Engineer: The target is the chaperone modulatory protein CbpM from Pseudomonadota: MITFESLHIAGLDEAELRTWIEASWVHTRGTKGAWQFDEVDVARIKLIHTLRHDLDIGEPAMPVVLSLLDQLYELRRNAARLNDALATLPPAARKAILERLEE

The starting minibinder is: SRAMRRKIEAAIGNRAGRAFTAEIIETALGQIDKLLREQREQGVSLRELIGDLERLYRFFVREHGPDSPDALFVLAIIVQLRERLRQENS

Computed backbone of the complex, before any changes:
């Protein structure tokens, strides 16, 4: 976990980050003036900064763009979980499942 | 055997990926429709959204490659939105 003071992103000030938190574009823990961010939160802040300031994605489109990215992340996470679960099965059971999916 | 396991795992990954991608695309299009209806009076247009997504697509191609899940997902959304834009202009 790191604080805002430890978060060094060029051109990002606390006022702009606060607007992102209030709009629910980024998650944080703690209260105003004592927000803490984990590695996932920091990566999201950097992504939003890139989208807004390097790519010039319009502010009205940001909820849509972030929703799409959340869904993409969930897809990748669910695919990884499915692969892990199937890896724990005996080979015959795994084969039966795969044959059923291909029908 | 190890070779058979790899084939099975690859087949599962591809099928699961197709199923999840289709479901997520349908969900994303529904959310986009909702947001466009809510944002209509604020001046967000379908053409402007497509432009923003095209910039995102090019960014993902540069960062992760054209065959990455990130790039392909955004491309699928752009294709569907371009078809909608064509229908609105006809």
């Amino acid at each position: 976990m790191i604080t805002f003071e430890s978060l060094h992103i060029a051109g990002l000030d606390e006022a702009e980050l606060r607007t992102w938190i209030e709009a629910s574009w980024v998650h944080t823990r703690g209260t105003k003036g004592a927000w803490q961010f984990d590695e996932v939160d920091v990566a999201r802040i950097k992504l939003i900064h890139t989208l807004r300031h390097d790519l010039d994605i319009g502010e009205p489109a940001m909820p849509v763009v972030l929703s799409l990215l959340d869904q993409l992340y969930e897809l990748r996470r669910n695919a990884a979980r499915l692969n892990d679960a199937l890896a724990t099965l005996p080979p015959a059971a795994r084969k039966a499942i795969l044959e059923r999916l291909e029908e | 055997s190890r070779a058979m396991r790899r084939k099975i795992e690859a087949a599962i990954g591809n099928r699961a990926g197709r199923a999840f991608t289709a479901e997520i695309i349908e969900t994303a299009l529904g959310q986009i429709d909702k947001l466009l209806r809510e944002q209509r009076e604020q001046g967000v247009s379908l053409r402007e959204l497509i432009g923003d997504l095209e910039r995102l697509y090019r960014f993902f191609v540069r960062e992760h490659g054209p065959d990455s899940p990130d790039a392909l997902f955004v491309l699928a959304i752009i294709v569907q939105l371009r078809e909608r834009l064509r229908q609105e202009n006809s």

Analyst: All structures and binding changes here are computed predictions, not measurements.

Engineer: Would I8→V, D52→A and I77→V in the binder count as affinity maturation?

Analyst: No, predicted affinity stays flat, so the start remains the running best. Binder position 8 lets go of target L98. A52 still rests against target I57 but loses the hydrogen bond to the G58 backbone, which seems dispensable here. V77 keeps target L68.

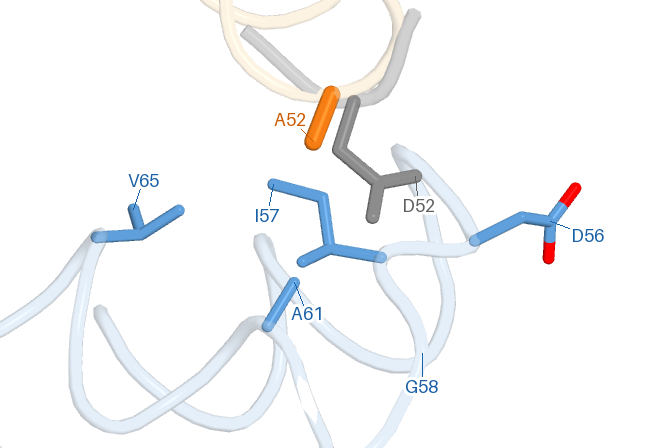
Binder D52→A near target I57 and G58, with the old side chain gray, the new one orange and target residues blue. Each close-up shows one of several predicted models, with close polar atoms joined by dashes; the text counts only contacts that most of the models share.

Engineer: What is the verdict on I8→Y, D52→M and D70→M?

Analyst: Detrimental, by prediction. The variant has no reliable placement, so its new contacts are unknown. Methionine cannot make the salt bridge that joins binder D70 to target R76, which is one possible cause.

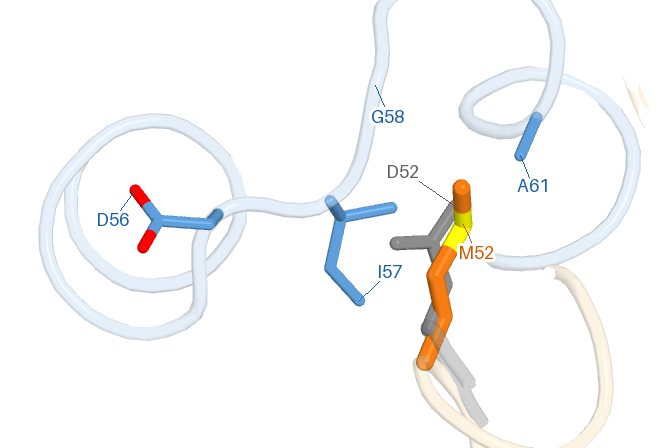
Binder D52→M beside target D56, I57, G58 and A61.

Engineer: Suppose E9→D and D70→L go in. Is that an upgrade for binding?

Analyst: No, a predicted downgrade, again with an uncertain placement. Binder E9 has no stable contact to lose, so suspicion falls on removing the charge of D70 opposite target R76, though neither round isolates it.

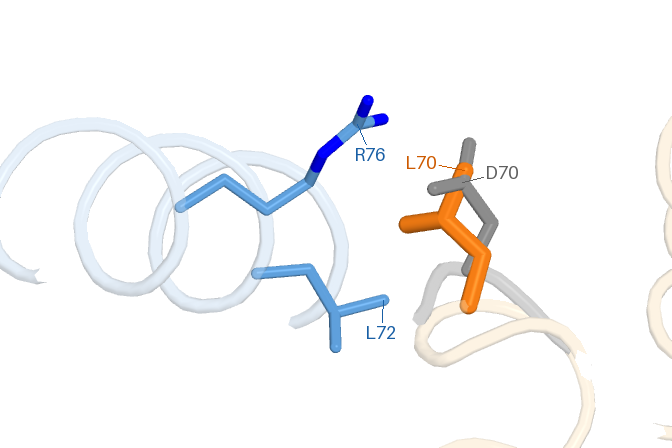
Binder D70→L with target L72 and R76.

Engineer: True or false: a variant with A16→L and L35→E binds about as well as the running best.

Analyst: False; it is predicted to bind better and becomes the running best. In a binder loop, A16 only grazes target L82, whereas leucine packs against L82 and L101, plausibly burying more hydrophobic surface. Binder E35 keeps target V64 but not P63 in this comparison. The two effects cannot be separated.

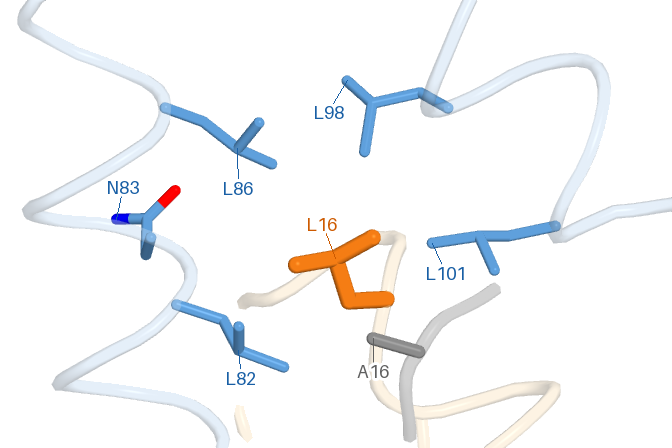
Binder A16→L among target L82, L86, L98 and L101.

Engineer: Would E9→R and P69→I mature affinity?

Analyst: Yes, modelled affinity rises, and both carry forward. In binder helix 4, P69 only skims target L72, while isoleucine lies against target L75 and R76. Binder R9 gains just a faint touch on target N83, so the added packing is the likelier explanation, though unproven.

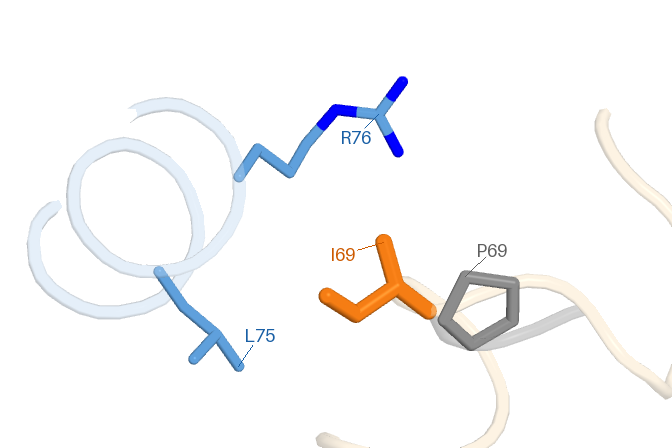
Binder P69→I by target L75 and R76, with the old binder overlaid on the new pose.

Engineer: Your verdict on A11→L and I32→Q?

Analyst: Strongly detrimental in the prediction. I32, in binder helix 2, packs against target L68, while glutamine merely brushes it and its neighbours. Binder position 11 loses light contacts with target L98 and E102. A polar amide without a partner may be costly, but either replacement could be responsible.

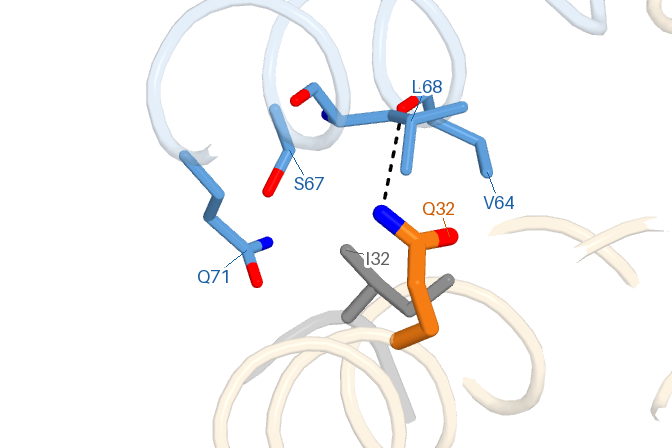
Binder I32→Q facing target V64, S67, L68 and Q71.

Engineer: Would swapping in A10→L and R18→W be an upgrade?

Analyst: No, the prediction is more of a wash. Binder position 10 stays off the target, and position 18 trades glancing contacts with the target's C-terminus for one with its A79. The large ring apparently finds little to pack against.

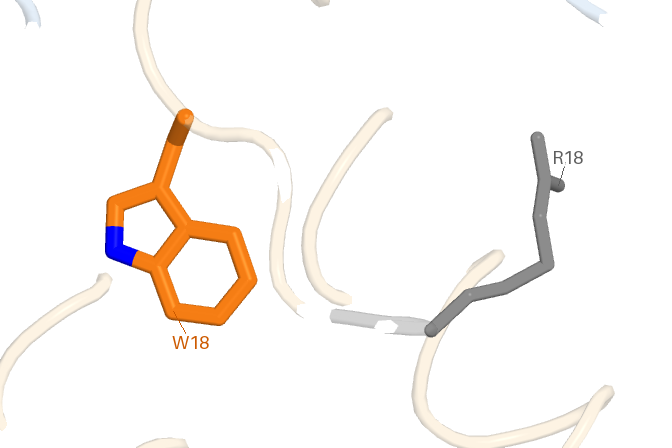
Binder R18→W, with the old binder overlaid on the new pose and no target residue close enough to draw.

Engineer: The claim is that F20→Y, Q39→S and F59→P leave binding about equal. True or false?

Analyst: False; predicted binding is far worse. Binder position 20 moves from target L75 to L82, S39 loosens its contact with target P60, and P59 keeps target L55 but loses T50. Proline also lacks a backbone amide hydrogen and may disturb binder helix 3.

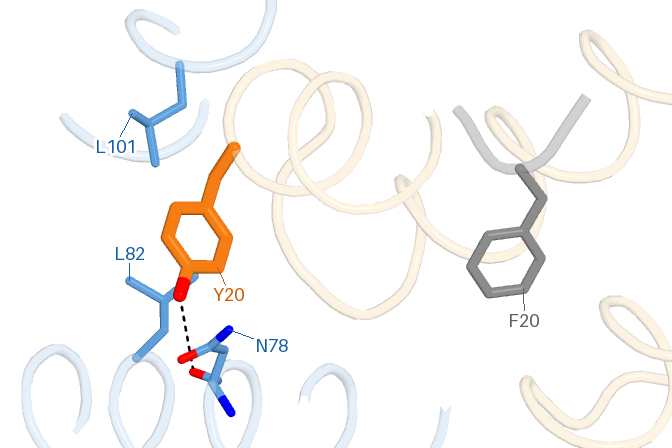
Binder F20→Y near target N78, L82 and L101, with the old binder superposed on the new pose.

Engineer: Are E35→M and F73→M affinity-maturing replacements?

Analyst: No, they erode predicted affinity. In binder helix 4, F73 spans target L68, L72 and L75, while methionine holds only L72. Binder position 35 switches from target P63 to V64, and binder I32 and L53 both lose target L68. Thinner coverage of these leucines may explain the decline.

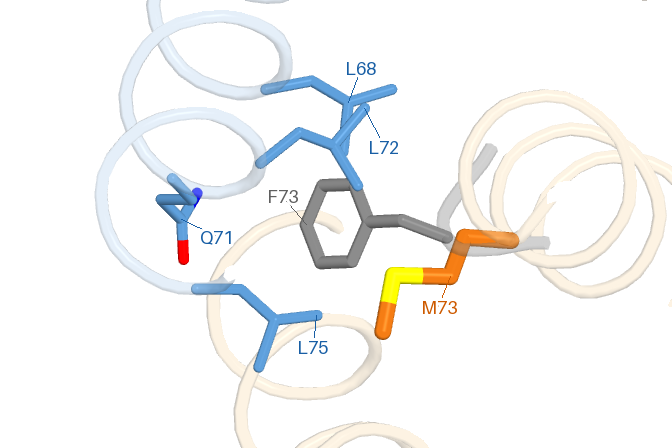
Binder F73→M against target L68, Q71, L72 and L75.

Engineer: What is the call on I24→W and T27→I?

Analyst: Neutral for predicted binding, although the pose shifts. Binder position 24 leaves target L75 for N78 and A79, and position 27 loses its slight touch on target Q71. Elsewhere, gains at target Q71 and S67 may offset losses at L68.

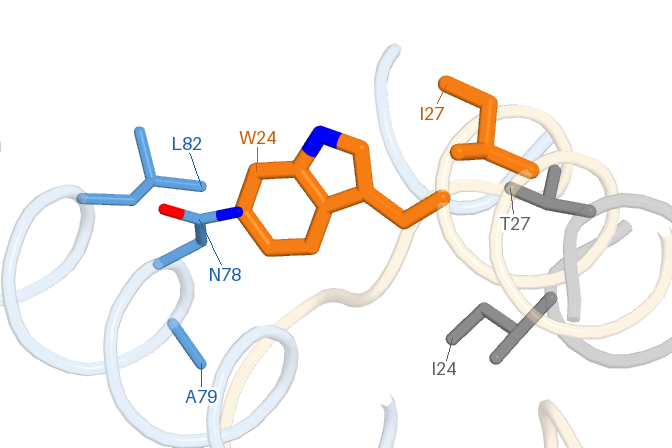
Binder I24→W and T27→I with target N78, A79 and L82, the old binder overlaid on the new pose.

Engineer: Suppose the binder takes A10→H and A11→K. An upgrade?

Analyst: No, expected binding hardly moves. Neither new side chain in binder helix 1 holds the target, and A11 has only marginal contacts to give up. Binder F20 moves from target L75 to N78 and L82 without evident benefit.

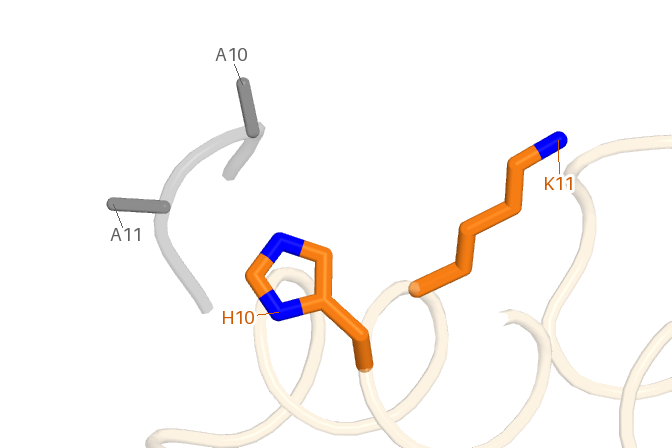
Binder A11→K and A10→H, with the old binder laid over the new pose and no target residue within drawing range.

Engineer: True or false: the I8→Q and N14→K variant matches the running best.

Analyst: True, they are predicted to bind about equally. Binder position 8 gives up target L86, R94 and L98, and loop position 14 loses a light touch on target E102. The contacts don't explain why losing that packing costs so little.

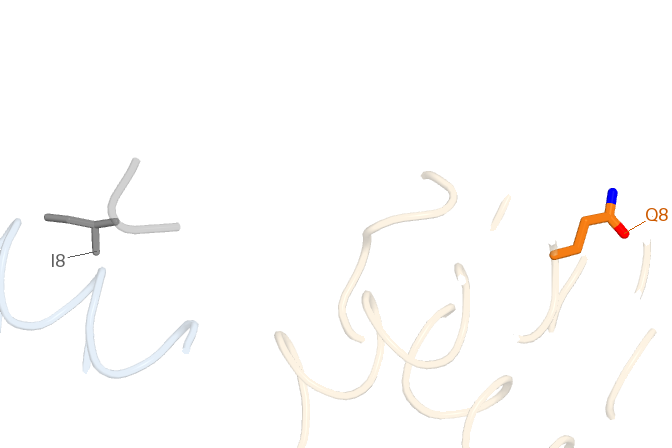
Binder I8→Q, with the old binder superposed on the new pose and no target residue near enough to show.

Engineer: Would I12→M and R55→Y mature affinity?

Analyst: No, computed affinity falls steeply. Binder I12 sits against target L82, N83 and L86, whereas methionine only grazes L75 and A79. In binder helix 3, R55 donates hydrogen bonds to the backbone of target L55 and D56, and tyrosine keeps neither. Either loss could matter.

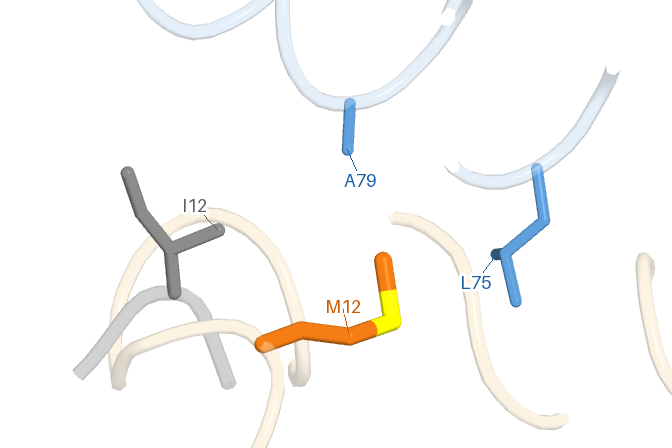
Binder I12→M near target L75 and A79, with the old binder overlaid on the new pose.

Engineer: The verdict on Q31→V and L36→F?

Analyst: Neutral, as modelled. Binder V31 packs against target Q71 as the glutamine does, and F36 firms up a marginal contact with target V64. That added packing brings no evident net gain, and the running best stands.

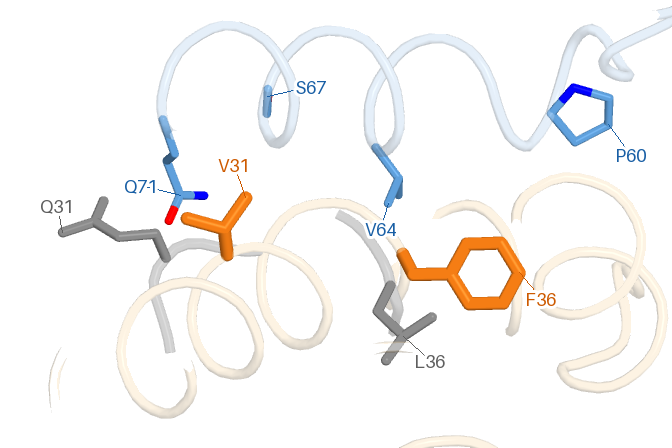
Binder Q31→V and L36→F alongside target P60, V64, S67 and Q71.

Engineer: If I8→D, A10→K and I32→S go in, is binding upgraded?

Analyst: No, it is a predicted wash. Binder position 8 again loses its contacts, and position 10 still has none. S32 exchanges packing against target L68 for a hydrogen bond to target S67. So position 32 can accept a polar residue, perhaps when it is small and finds a partner.

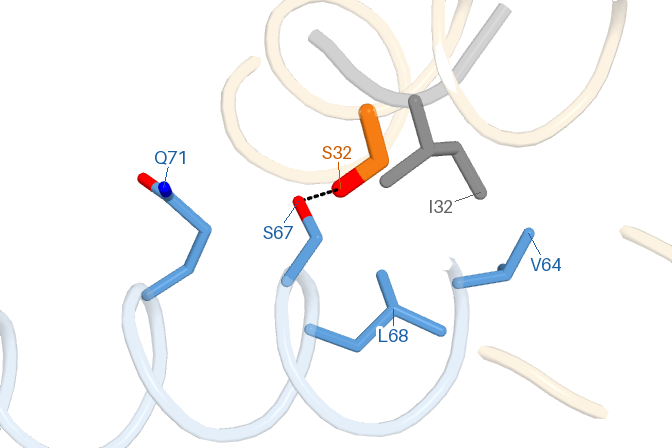
Binder I32→S beside target V64, S67, L68 and Q71.

Engineer: The claim is that I8→L with E35→L binds about like the running best. True or false?

Analyst: False; it is predicted to bind worse. Binder L8 loses the isoleucine's contacts, while L35 adds target V64 to P63. Binder Q31 also loses target Q71, and binder L49 loses target A61. Since other variants tolerate lost packing at position 8, the cause is unclear.

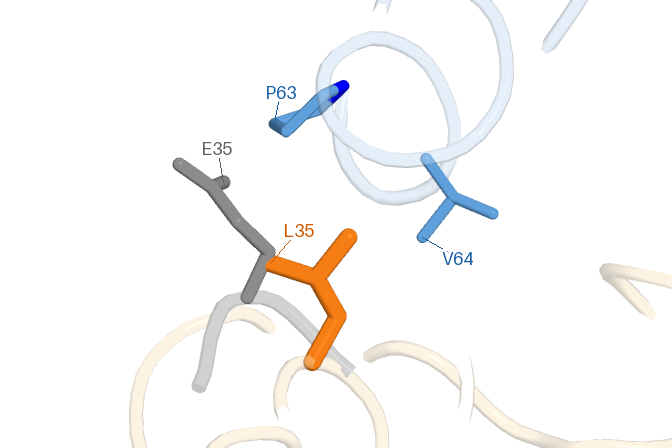
Binder E35→L next to target P63 and V64.

Engineer: Do R9→H, A28→N and I69→Y amount to affinity maturation?

Analyst: No, they erode expected affinity. Binder H9 loses a faint contact with target N83, and N28 packs against target Q71 in place of a backbone hydrogen bond. Y69 gives up target L75 and R76 and only skims L72, suggesting that the ring fits less well than isoleucine.

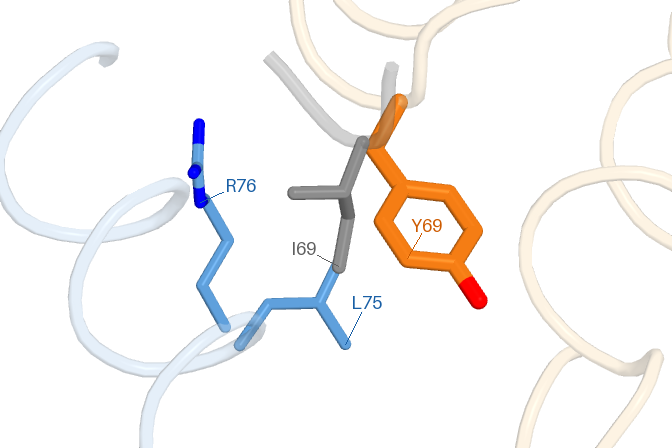
Binder I69→Y with target L75 and R76.

Engineer: Your verdict on F60→V and F73→Y?

Analyst: Detrimental to predicted binding. F60, in binder helix 3, covers target L69 and L72, and the shorter valine holds neither. Binder Y73 hydrogen-bonds to target Q71 and keeps L72 and L75, but loses L68, as does binder L53. New contacts apparently fail to repay the lost leucine packing.

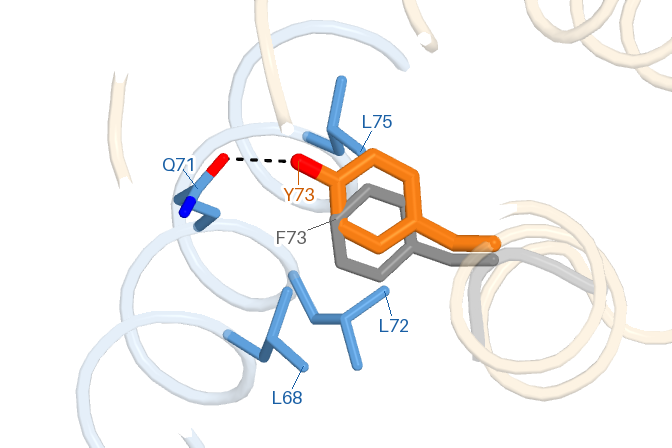
Binder F73→Y among target L68, Q71, L72 and L75.

Engineer: Suppose E23→L, Q31→Y and E35→L are swapped in. Is that an upgrade?

Analyst: Yes, a predicted upgrade with a shifted pose, and all three carry forward. Binder E23 has no lasting contact, but leucine meets target L75, N78 and A79. Y31 keeps target Q71, adds packing against L68, and hydrogen-bonds to S67 and the backbone of S67 and L68. Binder position 35 moves from target P63 to V64, and binder F20 from target L75 to A79, L82 and N83. Since E35→L also appears in a losing variant, the other two replacements seem the likelier contributors.

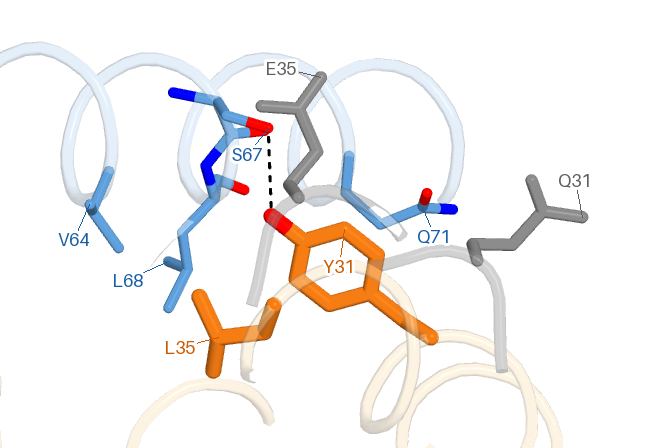
Binder Q31→Y and E35→L by target V64, S67, L68 and Q71, with the old binder overlaid on the new pose.

Engineer: Which design is best overall?

Analyst: That variant, which is predicted to bind far better than the start, with a confidently modelled interface. It carries E9→R, A16→L, E23→L, Q31→Y and P69→I, with position 35 back at leucine.

Its sequence is: SRAMRRKIRAAIGNRLGRAFTALIIETALGYIDKLLREQREQGVSLRELIGDLERLYRFFVREHGPDSIDALFVLAIIVQLRERLRQENS

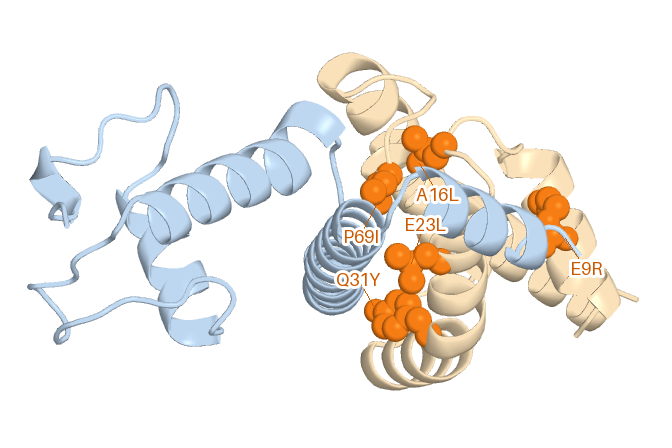
The whole final complex, with the target pale blue, the binder pale orange and side chains that differ from the start as orange spheres.

Engineer: What does this target want from a binder?

Analyst: The predictions favor broad hydrophobic coverage of the target's helical stretch from V64 to L82, although grouped replacements make each position's share an inference. At the centre, they favor phenylalanine at binder 60 and 73, over target L68, L69, L72 and L75. Aliphatic binder residues L23, L35, L49, L53, I69 and I77 extend that coverage, with binder F20 at target L82 and binder F59 at target T50 and L55.

They also favor polar groups with definite partners: binder Y31 at target S67, binder R55 at the target L55 backbone, and salt bridges from binder D70 to target R76 and binder R18 to target E102, though R18 is replaceable in an earlier pose. Binder position 10 tolerates varied side chains.

The predictions argue against removing the charge at binder 70, shrinking the central phenylalanines or putting proline in helix 3. They also disfavor I12→M with R55→Y, and A11→L with I32→Q. Extra bulk or a new hydrogen bond looks most useful when the target's leucines stay covered.